# Designing a minibinder against the DNA polymerase III chi subunit

The target is the chi subunit of DNA polymerase III from *Waddlia chondrophila*.

Target sequence: MRFFKMNIRFLKTTDNVTKLRRISASVEHYFLKKKRVLITVPSETAATYLDDFLWKQPKEGFLPHSVSTQACSDEIVITTKQENLNQAEILINLCSEFSPIAGQFKTVFELWDETNALRREQSEKKFKAYEASGMKVELFRC

Starting minibinder: SEERREVAAIAARNPSLRAFMPLFDVELSEVSIELARFFLELDSPETQARTVRLKKAAKESSGKSYREIRREVVR

Folding the sequences together gives this model.
């Protein structure tokens, strides 16, 4: 049994345009670095929405991706399942709770979401849960 | 105000913005003009046409660089 050094990165956002742009920019950043990305979402409705969104943003980008609940080799996978379906190094967690599979990833991207009070409370709970689990957690403003 | 009327008009005719609101726990009164205009561009005919070409390129792509594929579908 070995300790993995995992980085949980919270990116602060105070408005919804910035929130949406940070999601697509984060996917693009890791994709261009040739890293596999898993994106966990809370529902099939959220998965369908994000699927459509990532064909449209970043405006000058090309992010080939799929929605799946089955194991696959795709570079970018959107899923409602708490399983590392594409053997990704990068997790983007869009669920309201901390990721139960965070330990399988080199980097976990989280939103510190201040776009409303409920979302800020959820972000705080996640941050504290990761800290209590002994993970390295960092909060970034930009 | 002029901005609030514009936001309301965009929301009335933009299904993607209307779907966003309940998914992200956002009321119409909380939709900024910037967010409404972002969705207006996201669902524009130009964006839709580009998306169709990108999806086709993704299915057919082999050996082409990201920049080459993007350049071919943007016009």
């Amino acid at each position: 049994m070995r300790f993995f050094k995992m980085n949980i990165r919270f990116l602060k956002t105070t408005d919804n345009v910035t929130k949406l742009r940070r999601i697509s920019a984060s996917v693009e950043h890791y994709f261009l670095k040739k890293k596999r990305v898993l994106i966990t979402v809370p529902s099939e409705t959220a998965a369908t929405y994000l699927d459509d969104f990532l064909w449209k943003q970043p405006k000058e980008g090309f992010l080939p991706h799929s929605v799946s609940t089955q194991a696959c080799s795709d570079e970018i996978v959107i899923t409602t399942k708490q399983e590392n379906l594409n053997q990704a190094e990068i997790l983007i967690n869009l669920c309201s709770e901390f990721s139960p599979i965070a330990g399988q990833f080199k980097t976990v991207f989280e939103l510190w979401d201040e776009t409303n009070a409920l979302r800020r409370e959820q972000s705080e709970k996640k941050f504290k849960a990761y800290e209590a689990s002994g993970m390295k957690v960092e909060l970034f403003r930009c | 105000s002029e901005e609030r009327r514009e936001v309301a008009a965009i929301a009335a005719r933009n299904p993607s913005l209307r779907a966003f609101m309940p998914l992200f726990d956002v009321e119409l009164s909380e939709v900024s003009i910037e967010l409404a205009r972002f969705f207006l561009e996201l669902d524009s005919p130009e964006t839709q046409a580009r998306t169709v070409r990108l999806k086709k390129a993704a299915k057919e792509s082999s050996g082409k660089s990201y920049r080459e594929i993007r350049r071919e579908v943007v016009r």

All structures and effects on binding here are computed, not measured, and reflect how a structure prediction model judges the interface.

## Candidate 1

Q: Binder Leu23 touches target Thr45, Ala46 and Tyr49 and makes a backbone hydrogen bond to Arg119, while binder Glu41 pairs with target Lys59. What does L23P/E41Q do?

A: Predicted affinity falls sharply, and the starting design remains the incumbent. Proline loses Tyr49 and Arg119, and glutamine gives up the salt bridge. Proline may also strain helix 2.

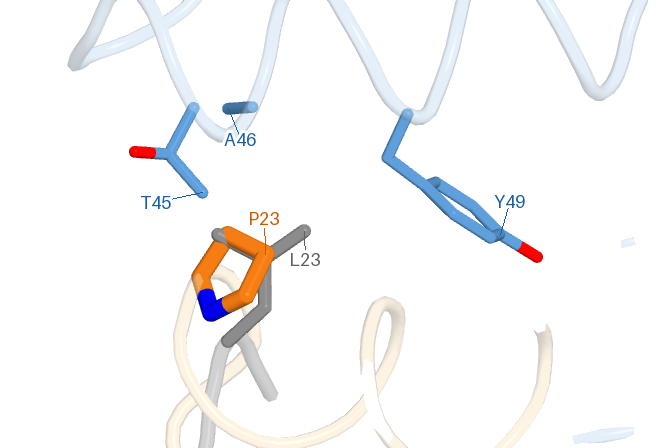
L23P beside target Thr45, Ala46 and Tyr49, with the old side chain gray, the new one orange and target residues blue. Throughout, dashed lines are the polar contacts of just the one model drawn; the description keeps to bonds found in a majority of the models.

## Candidate 2

Q: Binder Val26, in a loop, grazes target Asn16, and binder Leu54 rests against target Trp55 and Phe62. How does V26H/L54V fare?

A: It ranks worse, although histidine hydrogen-bonds to Asn16. Valine keeps both aromatic partners, but binder Thr51 loses Trp55, so the shorter, branched side chain may seat helix 4 less well.

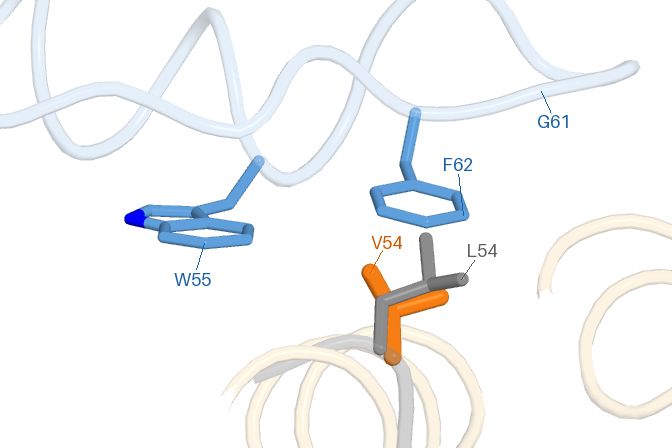
L54V with target Trp55, Gly61 and Phe62.

## Candidate 3

Q: Binder Ser16 only brushes target Tyr49, and binder Ile69 touches target Phe62. What follows from S16M/I69Q?

A: A predicted gain makes this the incumbent. Methionine reaches from helix 2 across target Tyr49, Asp52, Phe53 and Lys56, adding a backbone hydrogen bond to Tyr49. Glutamine finds no lasting partner, so the long, flexible methionine is the likelier contributor, though neither change is tested alone.

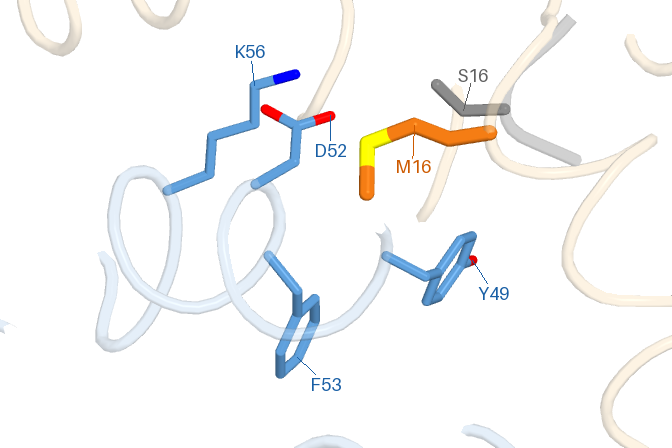
S16M with target Tyr49, Asp52, Phe53 and Lys56.

## Candidate 4

Q: Binder Ala58 sits against target Trp55 and Phe62, while binder Arg67 has no regular partner. What about A58V/R67E?

A: Predicted binding is weaker. Valine keeps Phe62 but loses Trp55, and glutamate stays unengaged. A branched side chain may fit poorly where helix 4 meets these rings.

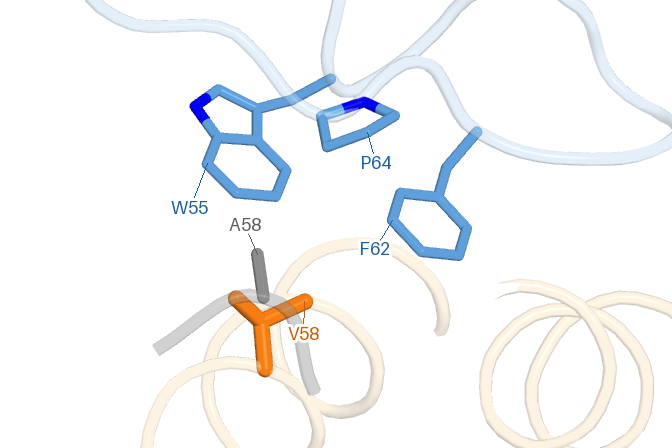
A58V with target Trp55, Phe62 and Pro64.

## Candidate 5

Q: Binder Phe24 contacts target Lys19 and Tyr49, and binder Arg50 hydrogen-bonds to the target backbone from Lys59 to Gly61. How does F24I/R50E compare?

A: It brings a predicted loss. Isoleucine bonds to Lys19 through the backbone and trades Tyr49 for target Leu20, while glutamate lets go of the loop. Glutamate cannot donate arginine's hydrogen bonds, and isoleucine may shift helix 2.

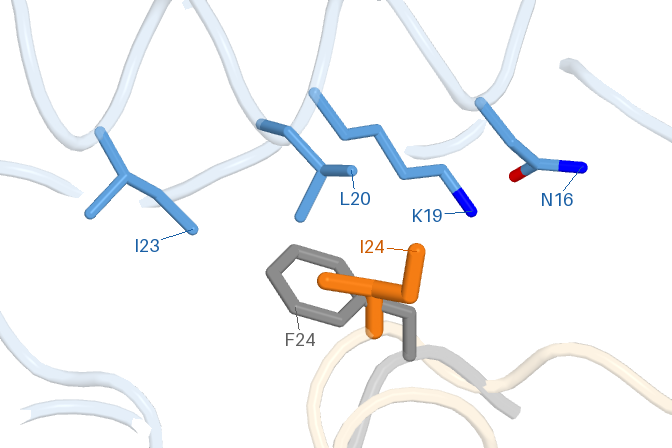
F24I with target Asn16, Lys19, Leu20 and Ile23, the old binder overlaid on the new pose.

## Candidate 6

Q: Binder Ala19 meets target Tyr49, and binder Lys55 lies against target Trp55. What comes of A19V/K55N?

A: It ranks far worse. Both new residues keep those partners, so the contacts do not explain the drop. Valine and asparagine generally favor helices less than the residues they replace, which may matter.

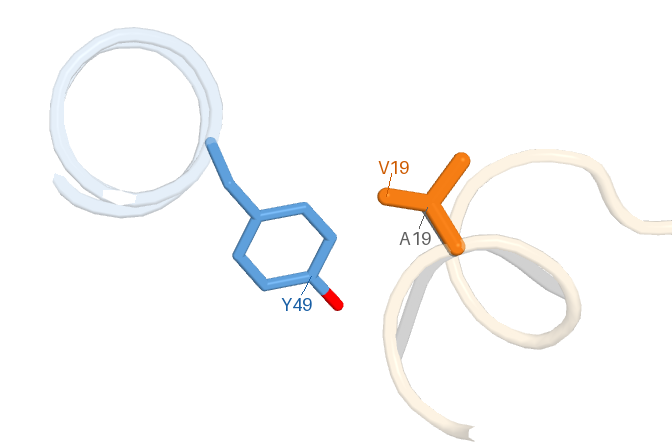
A19V with target Tyr49.

## Candidate 7

Q: Binder Leu54 touches target Trp55 and Phe62, while binder Val74, on helix 5, has no consistent contact. What does L54K/V74F bring?

A: Predicted affinity rises, and both changes join the incumbent. Lysine keeps both rings and hydrogen-bonds to the backbone of target Trp55 and Gly61, while phenylalanine covers target Glu60 and Gly61. Lysine's hydrocarbon stem plausibly stands in for leucine while its amine reaches carbonyls, but either change could drive the gain.

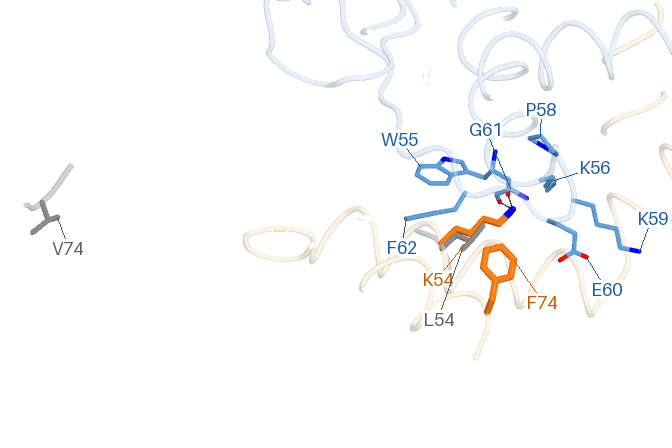
L54K/V74F with target Trp55, Glu60, Gly61, Phe62 and their neighbors.

## Candidate 8

Q: Binder Met16 spans target Tyr49, Asp52, Phe53 and Lys56, and binder Phe24 meets target Lys19 and Tyr49. What happens with M16Q/F24V?

A: The pair is predicted to impair binding. Glutamine offers only a hydrogen bond to Asp52, and valine touches only target Asn16. Reduced hydrophobic cover around Tyr49 is a likely cause.

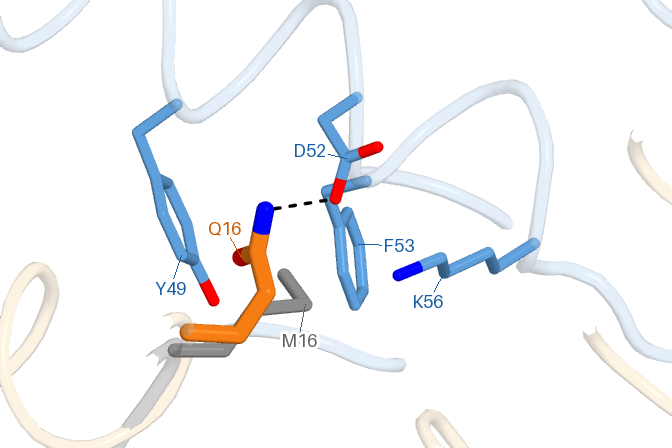
M16Q with target Tyr49, Asp52, Phe53 and Lys56.

## Candidate 9

Q: Binder Phe39, on helix 3, contacts target Leu20 and Tyr49, and binder Arg50 now just skims target Lys59. Where does F39H/R50L rank?

A: It is about level, so the incumbent stays. Histidine hydrogen-bonds to Tyr49, perhaps offsetting the lost nonpolar contact, and leucine remains marginal.

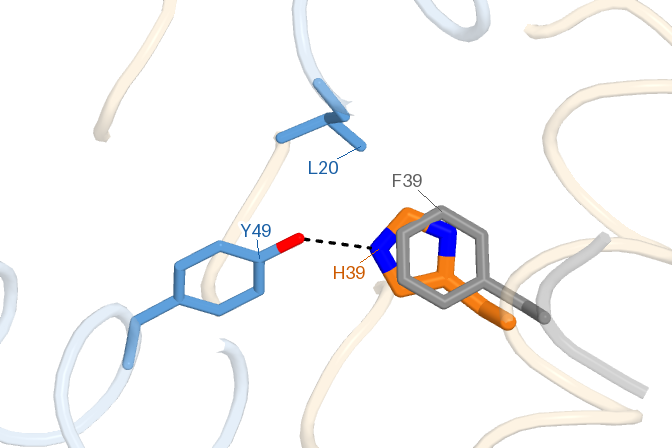
F39H with target Leu20 and Tyr49.

## Candidate 10

Q: Binder Thr51 touches target Trp55, and binder Gln69 now reaches target Phe62. What is the effect of T51L/Q69P?

A: Predicted affinity falls. Leucine keeps Trp55, but Phe62 loses contact with binder positions 54, 57 and 69. Proline may distort helix 5 and loosen the cluster around that ring.

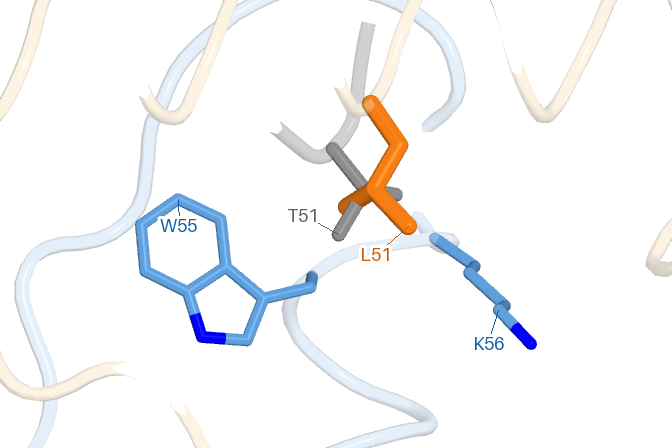
T51L with target Trp55 and Lys56.

## Candidate 11

Q: Binder Met16 covers target Tyr49, Asp52, Phe53 and Lys56, and binder Ala58 adjoins target Trp55. How does M16L/A58V do?

A: It ranks worse. Valine adds target Phe62 and Pro64, but leucine retains only Tyr49 and Asp52. Leucine may lack methionine's reach, and valine may displace binder Ala57, which loses Phe62.

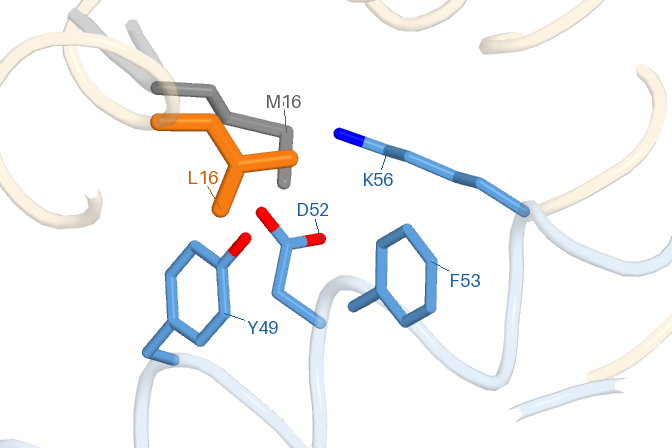
M16L with target Tyr49, Asp52, Phe53 and Lys56.

## Candidate 12

Q: Binder Phe24 touches target Lys19 and Tyr49, and binder Leu42 meets target Phe53, Lys56 and Gln57. What does F24M/L42I yield?

A: Predicted binding is essentially unchanged, and neither change is kept. Methionine makes only a backbone hydrogen bond to target Arg119, and isoleucine loses Lys56. Binder Asp25 also loses its bonds, though a new salt bridge from binder Arg50 to target Glu60 may compensate.

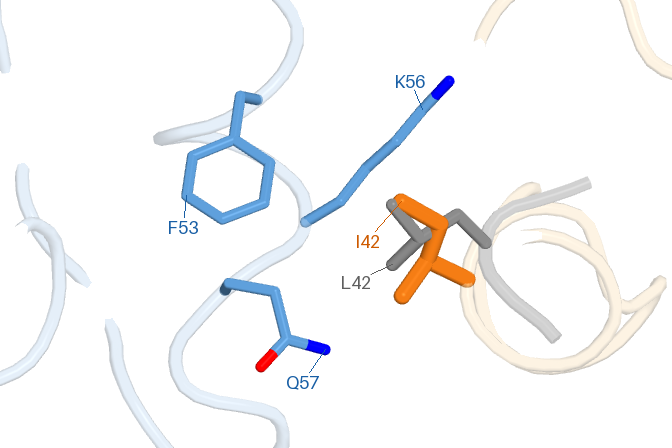
L42I with target Phe53, Lys56 and Gln57.

## Candidate 13

Q: Binder Phe39 lies against target Leu20 and Tyr49, while binder Glu60 has no stable contact. What about F39H/E60D?

A: It roughly ties with the incumbent, which stays. Histidine again bonds to Tyr49 and aspartate remains unengaged, suggesting that position 39 accepts a polar ring.

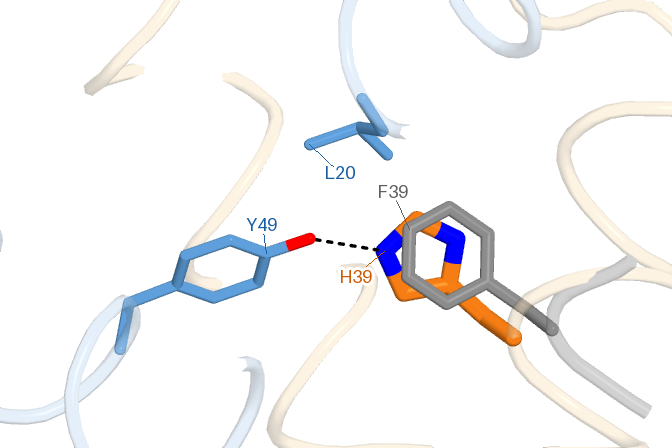
F39H with target Leu20 and Tyr49.

## Candidate 14

Q: Binder Arg50 grazes target Lys59, and binder Gln69 contacts target Phe62. How does R50F/Q69L compare?

A: Predicted affinity holds steady, and the incumbent is retained. Leucine keeps Phe62, while phenylalanine finds no lasting partner. Neither position appears to need a polar side chain here.

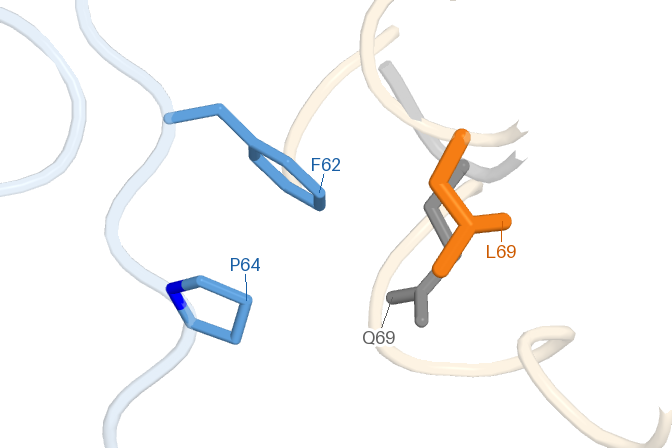
Q69L with target Phe62 and Pro64.

## Candidate 15

Q: Binder Met16 lies across target Tyr49, Asp52, Phe53 and Lys56, and binder Leu35 touches target Asn16 and Val17. What follows from M16L/L35D?

A: The result is a predicted loss. Leucine again misses Phe53. Aspartate keeps Val17 but sits near target Asp15, where the negative charges probably repel.

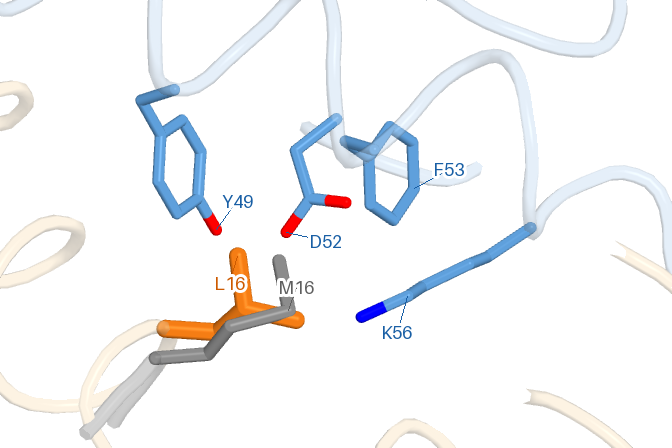
M16L with target Tyr49, Asp52, Phe53 and Lys56.

## Candidate 16

Q: Binder Leu35 meets target Asn16 and Val17, and binder Phe74 covers target Glu60 and Gly61. How does L35Y/F74L fare?

A: Predicted binding is weaker. Tyrosine hydrogen-bonds to target Asp15 but leaves Asn16, and leucine loses Gly61. The bulky tyrosine may disturb the nearby binder loop, whose bonds rearrange, and a flat ring may suit Gly61 better than leucine does.

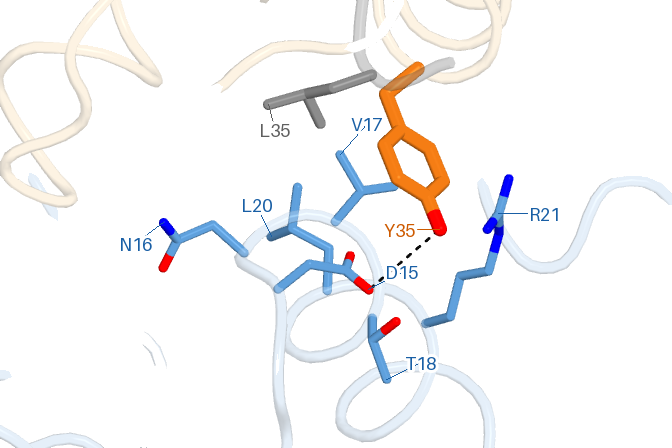
L35Y with target Asp15, Asn16, Val17 and their neighbors.

## Candidate 17

Q: Binder Phe24 contacts target Lys19 and Tyr49, while binder Asp25 makes a backbone hydrogen bond to target Asn116 and a salt bridge to Arg119. What does F24V/D25Y do?

A: The predicted loss is large. The binder cannot be placed reliably, so its new contacts are unknown. Removing the ring and the neighboring charge together may unsettle this end of the interface.

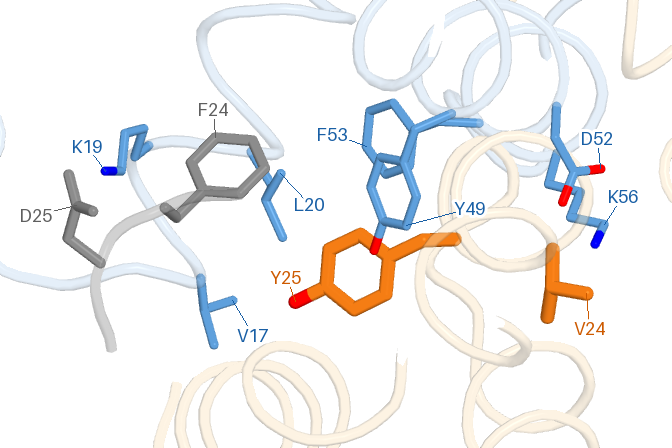
F24V/D25Y overlaid on the incumbent's pose, with target residues including Lys19, Leu20 and Tyr49.

## The final design

Candidate 7 is the best overall. It carries S16M/L54K/I69Q/V74F, ranks far better than the start and has a confidently predicted interface.

Final sequence: SEERREVAAIAARNPMLRAFMPLFDVELSEVSIELARFFLELDSPETQARTVRKKKAAKESSGKSYREQRREVFR

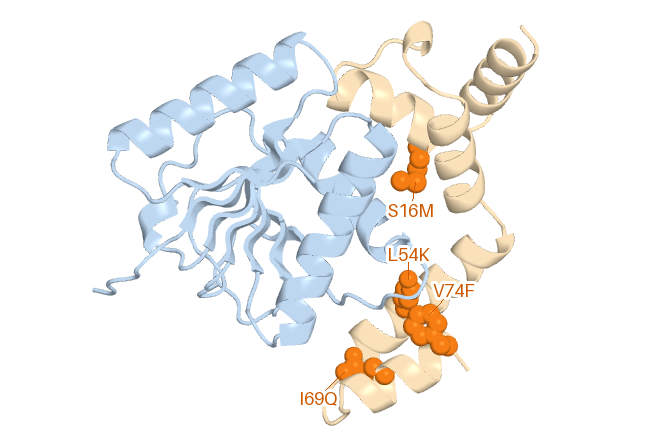
The final complex, with the target pale blue, the binder pale orange and side chains that differ from the start as orange spheres.

## What this target wants

Because changes come in pairs, preferences at single positions are inferences. The predictions favor hydrophobic cover over target Val17, Leu20, Tyr49 and Phe53, supplied by binder Met16, Phe20, Leu23, Phe24, Leu35, Phe38, Phe39 and Leu42. Position 16 does best with long, flexible methionine, while 39 tolerates histidine. Binder Asp25 offers an acid to target Arg119, though that salt bridge is not always needed.

Around target Trp55 and Phe62, they favor a long hydrogen-bond donor at binder position 54 and a small residue at 58, supported by binder Tyr66, with an aromatic ring at 74 over the adjoining target loop.

They disfavor candidates with proline at helical positions 23 or 69, valine or isoleucine at 24, valine at 19, 54 or 58, asparagine at 55, tyrosine at 25, and aspartate or tyrosine at 35.